# An antibody Fv against a Pantoea YmgB/AriR family protein

The binder covered a largely helical surface of a Pantoea protein from the YmgB/AriR family of biofilm development regulators. Acidic side chains lay there among patches of leucine, isoleucine, valine and methionine.

Target: MAITHPTEAQIDTYIKSIDPLYVKAKAVIIKVENDLWLSNNMISNKEIIEELVAMLESEKEPHLLDTYRMALQMILDQTPDDVYQ

Starting design: VH: DVQLQESGPSLVKPSQTLSLTCSVTGDSLGNQFWSWIRKFPGNRLEYMGYVVSPRVTLYNPSLKSRISITRDTSKNQYYLDLNSVTTEDTATYYCANENRDYWGQGTLVTVSA VL: DIVLTQSPATLSVTPGNSVSLSCRASQSVYNYLHWYQQKSHESPRLLIKAVSTRHSGIPSRFSGSGSGTDFTLSINSVETEDFGMYFCQQRTPSRQTFGGGTKLEIK

All structures, and all verdicts on binding, came from computation rather than measurement. Numbering is sequential along each chain. Binder residues are marked VH or VL, and unmarked residues belong to the target.

## The heavy-chain loops

Round 1 changed VH asparagine 31 to tyrosine, in CDR-H1, and the prediction was strongly favorable. The asparagine had rested against Val53 and made a backbone hydrogen bond to Tyr84. The tyrosine lost that bond but spread across Ile49, Glu50 and Val53, while VL Pro93 gained contact with Asp66. The broad ring probably buried more of this partly nonpolar helix face. This variant became the running best.

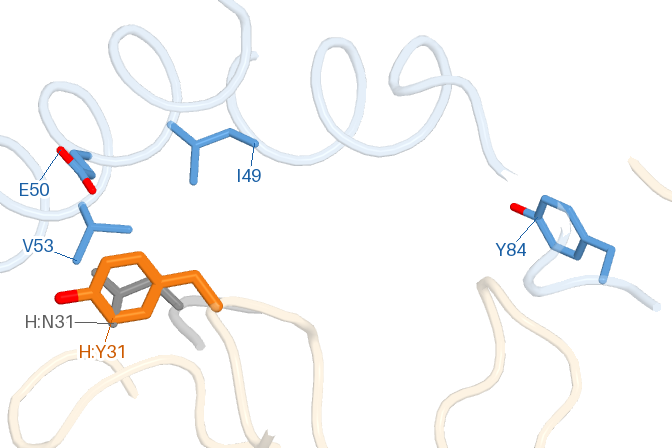
VH asparagine 31 (gray) to tyrosine (orange), with target residues Ile49, Glu50, Val53 and Tyr84 in blue. Each close-up shows one of several predicted models, with close polar atoms joined by dashes; the text goes by what most predictions agree on, which may be fewer bonds.

Once round 2 had changed VH tyrosine 102 to lysine, in CDR-H3, the binder was predicted to hold the target about as before. The tyrosine's initial hydrogen bond to Asp81 had already lapsed, and the lysine found no lasting partner either. VL Pro93 moved from Asp66 to Arg69. The substitution was set aside.

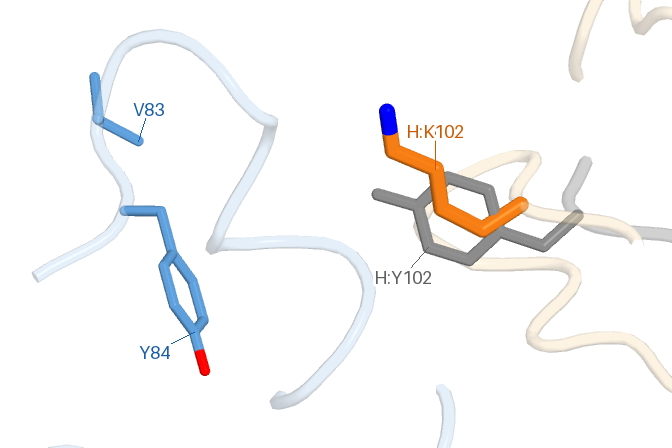
VH tyrosine 102 to lysine, with target Val83 and Tyr84.

Round 3, VH leucine 58 to isoleucine in CDR-H2, read as a probable loss in predicted affinity and was dropped. The leucine had only grazed Arg69, whereas the isoleucine lay against it. VH Asn99 gained a hydrogen bond to Asp77, and VL Pro93 left Asp66. These contacts did not explain the loss.

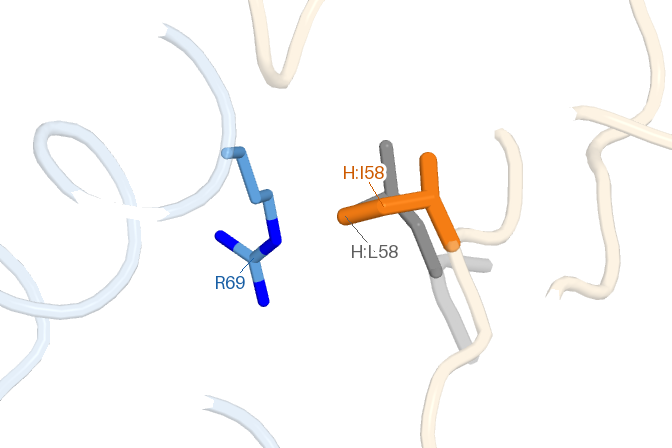
VH leucine 58 to isoleucine, with target Arg69.

In round 4, VH tyrosine 102 to glutamine was computed to be favorable and joined the running best. Neither side chain held the target steadily. VH Asn99 bonded to Asp77 and VL Pro93 moved from Asp66 to Arg69, but both changes had appeared in earlier rounds without benefit, so the cause remained unclear.

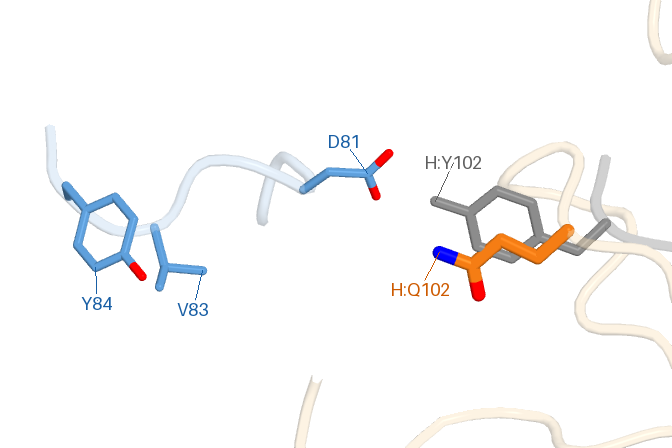
VH tyrosine 102 to glutamine, with target Asp81, Val83 and Tyr84.

## Asp19, Glu57 and the target's tail

With VL tyrosine 32 changed to arginine in round 5, modelled binding tightened, and the substitution was kept. In CDR-L1, the tyrosine had hydrogen-bonded to Asp19 and leaned on Met70. The arginine formed a salt bridge with Asp19 and lay along Leu21, while VL Tyr30 gained Pro20. Arginine plausibly suited this loop by offering both a charged tip for the carboxylate and a hydrocarbon stem for the leucine.

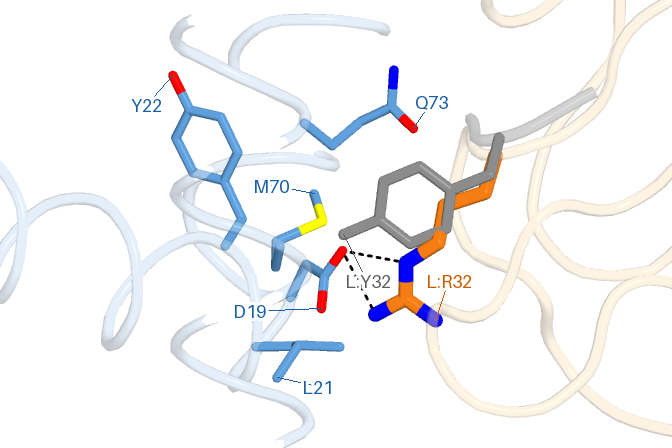
VL tyrosine 32 to arginine, with target Asp19, Leu21, Tyr22, Met70 and Gln73.

The verdict on round 6, VH serine 53 to methionine in CDR-H2, was a large loss in predicted affinity. The serine's hydrogen bond to Glu57 gave way to packing against Val53, and VL Arg32 slipped off Leu21. A bulkier nonpolar side chain apparently could not replace a small hydroxyl beside the carboxylate. Serine stayed.

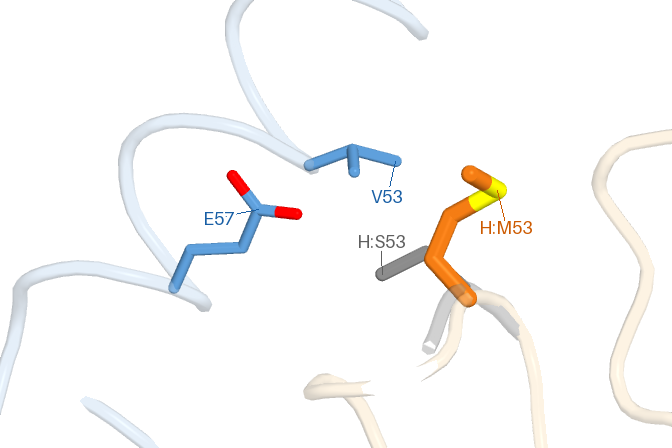
VH serine 53 to methionine, with target Val53 and Glu57.

In round 7, VH aspartate 27 to asparagine had essentially no computed effect and was not retained. This CDR-H1 position had touched Gln85 in the starting design, but neither residue now had a stable partner, which probably made the charge unimportant.

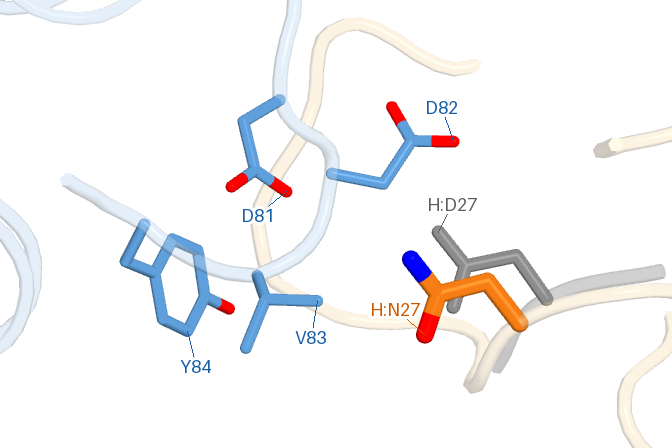
VH aspartate 27 to asparagine, with target Asp81, Asp82, Val83 and Tyr84.

## The helix bearing Leu72 and Gln73

After round 8 changed VL arginine 91 to aspartate, in CDR-L3, the binder was expected to bind more loosely. The arginine had only brushed Gln73. The aspartate hydrogen-bonded to it, and VH Leu58 met Arg69. However, VL Tyr30 and VL Ser67 lost Ile15, and VL Ser52 lost Glu8. Those losses, perhaps with the cost of negative charge facing an acidic target, seemed to outweigh the new bond. Arginine was retained.

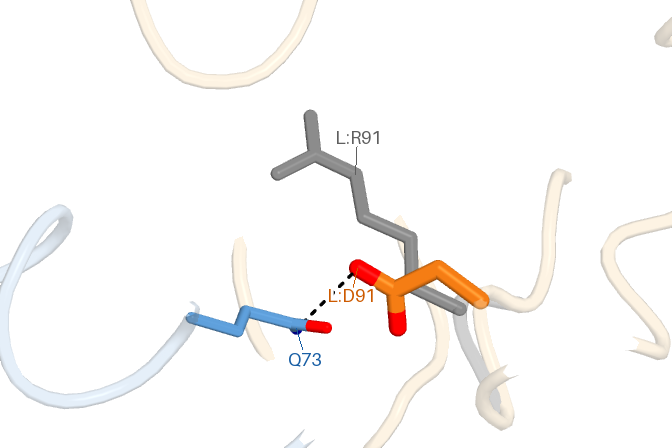
VL arginine 91 to aspartate, with target Gln73.

Round 9, VH valine 52 to arginine in CDR-H2, pointed to a steep fall in predicted affinity and was discarded. The valine had sat against Leu72, but the variant could not be placed reliably on the target. A long, charged side chain may not have fitted this nonpolar spot, although no dependable structure could confirm it.

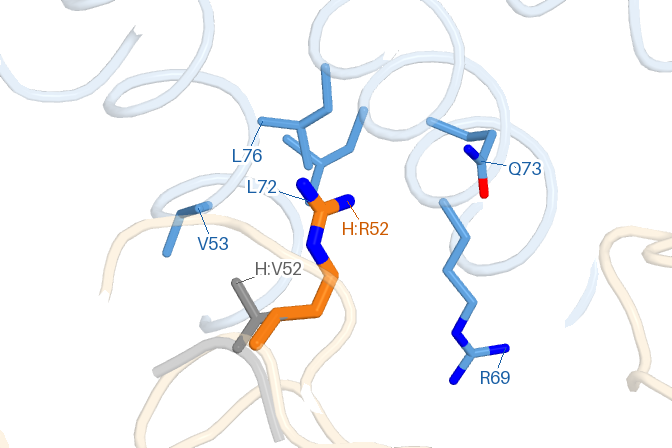
VH valine 52 to arginine, overlaid on the earlier design's pose, with target Val53, Arg69, Leu72, Gln73 and Leu76.

## CDR-L1 and CDR-H1

In round 10, VL arginine 32 to serine was computed to be unfavorable and was not kept. The salt bridge to Asp19 and the packing on Leu21 vanished, and the binder shifted. VL Tyr30 traded Ile15 for Ser17, while VL Asn31 lost both Asp12 and Ile15. Tyrosine and arginine had each reached Asp19, so serine was probably too short to anchor the loop.

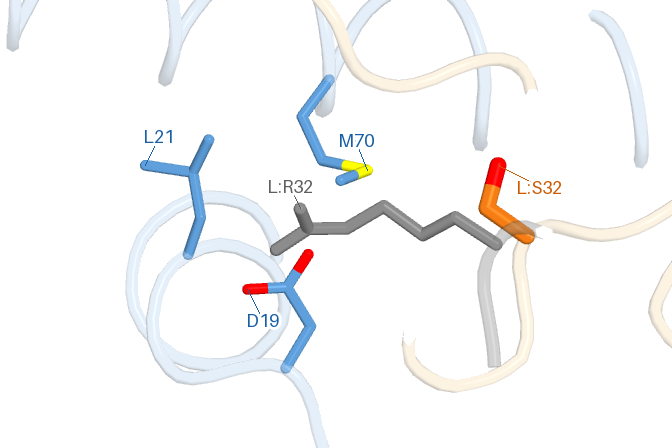
VL arginine 32 to serine, with target Asp19, Leu21 and Met70.

Once round 11 had changed VH tyrosine 31 to aspartate, modelled binding became much looser, so tyrosine remained. Of Ile49, Glu50 and Val53, the aspartate touched only the last. Like the original asparagine, it seemed too small to cover the patch, and its charge may also have been repelled by Glu50.

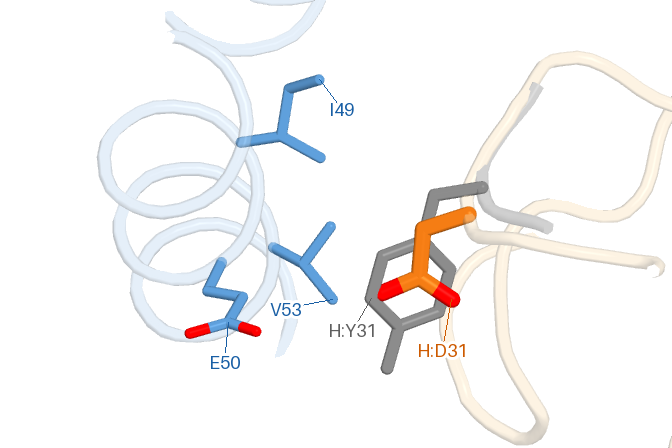
VH tyrosine 31 to aspartate, with target Ile49, Glu50 and Val53.

Round 12, VL tyrosine 30 to phenylalanine, probably made no real difference to predicted affinity and was not carried forward. Both rings covered Ile15, Ile18, Asp19 and Pro20, suggesting that the hydroxyl was dispensable. Hydrogen bonds from VH Asp27 to Gln85 and from the VH Tyr31 backbone to Tyr84 appeared without evident benefit.

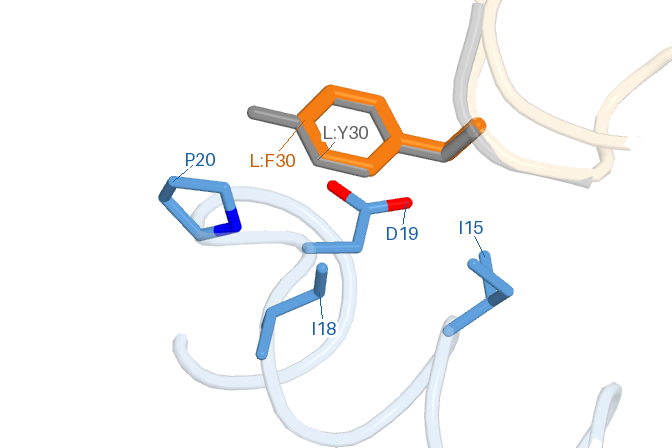
VL tyrosine 30 to phenylalanine, with target Ile15, Ile18, Asp19 and Pro20.

## CDR-L3, CDR-H3 and CDR-H2

In round 13, VL serine 94 to asparagine, in CDR-L3, was neutral in the prediction and was left out. The serine had skimmed Asp66 and Arg69, and the asparagine settled against Asp66. This modest polar contact apparently added little.

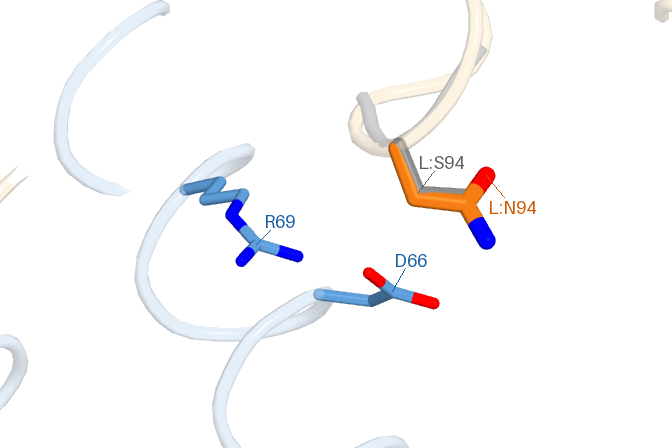
VL serine 94 to asparagine, with target Asp66 and Arg69.

With VH arginine 100 changed to asparagine in round 14, the binder was expected to bind much as before, and the running best stood. This CDR-H3 arginine had already lost its initial salt bridge to Asp81, keeping a hydrogen bond to the Leu76 backbone. The asparagine made no persistent contact, so that bond seemed to be worth little.

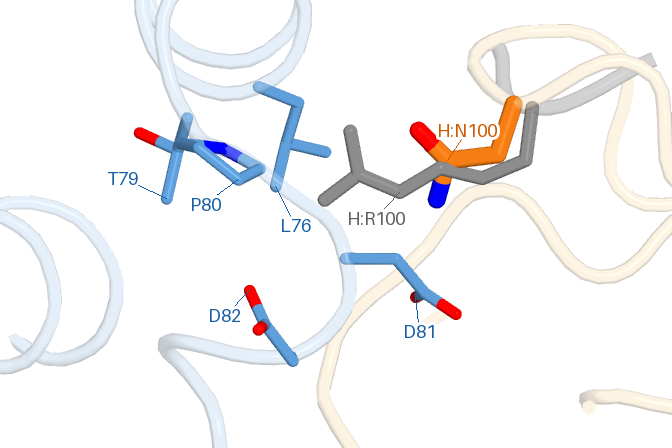
VH arginine 100 to asparagine, with target Leu76, Thr79, Pro80, Asp81 and Asp82.

Round 15, VH arginine 55 to glycine in CDR-H2, came out as a large loss in predicted affinity and was rejected. The arginine had lain against Glu57 and formed a salt bridge with it, whereas glycine scarcely reached it. Across the interface, VL Tyr30 lost Ile15, and VL Asn31 lost Ile15 and Asp12. The charge pair may therefore have helped seat the whole Fv.

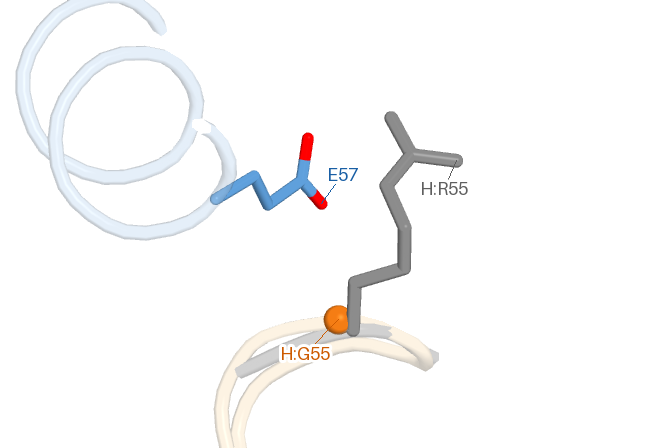
VH arginine 55 to glycine, with target Glu57.

## The interface as a whole

The best design came from round 5 and combined VH asparagine 31 to tyrosine, VH tyrosine 102 to glutamine and VL tyrosine 32 to arginine. It was predicted to bind far better than the starting design, through a confidently modelled interface.

Final design: VH: DVQLQESGPSLVKPSQTLSLTCSVTGDSLGYQFWSWIRKFPGNRLEYMGYVVSPRVTLYNPSLKSRISITRDTSKNQYYLDLNSVTTEDTATYYCANENRDQWGQGTLVTVSA VL: DIVLTQSPATLSVTPGNSVSLSCRASQSVYNRLHWYQQKSHESPRLLIKAVSTRHSGIPSRFSGSGSGTDFTLSINSVETEDFGMYFCQQRTPSRQTFGGGTKLEIK

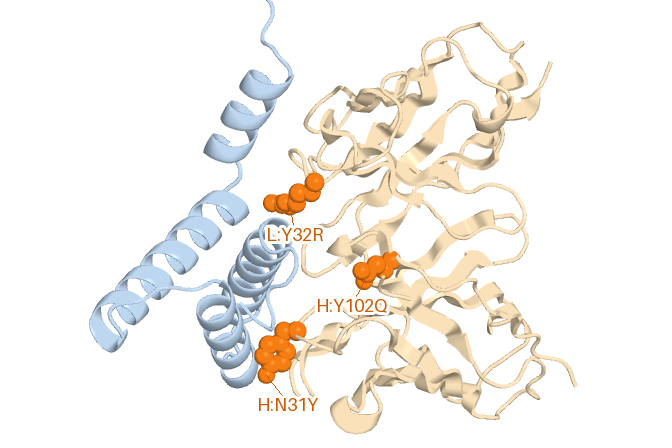
The final complex, with the target in pale blue, the binder in pale orange and side chains differing from the start as orange spheres.

The predictions favored arginines at VH 55 and VL 32 to pair with Glu57 and Asp19, and a small hydrogen-bonding residue at VH 53, also facing Glu57. They favored a broad ring at VH 31 over Ile49 and Val53, and a compact nonpolar residue at VH 52 against Leu72. Either tyrosine or phenylalanine served at VL 30 over Ile15 and Pro20. VH Phe33 covered Leu72, Gln73 and Leu76, though its importance went untested.

Glutamine at VH 102 and leucine at VH 58 were preferred for unclear reasons, while VH 27, VH 100 and VL 94 each tolerated asparagine. The predictions argued against shortening either salt-bridging arginine, putting long side chains at VH 52 or VH 53, and placing aspartate at VH 31 or VL 91.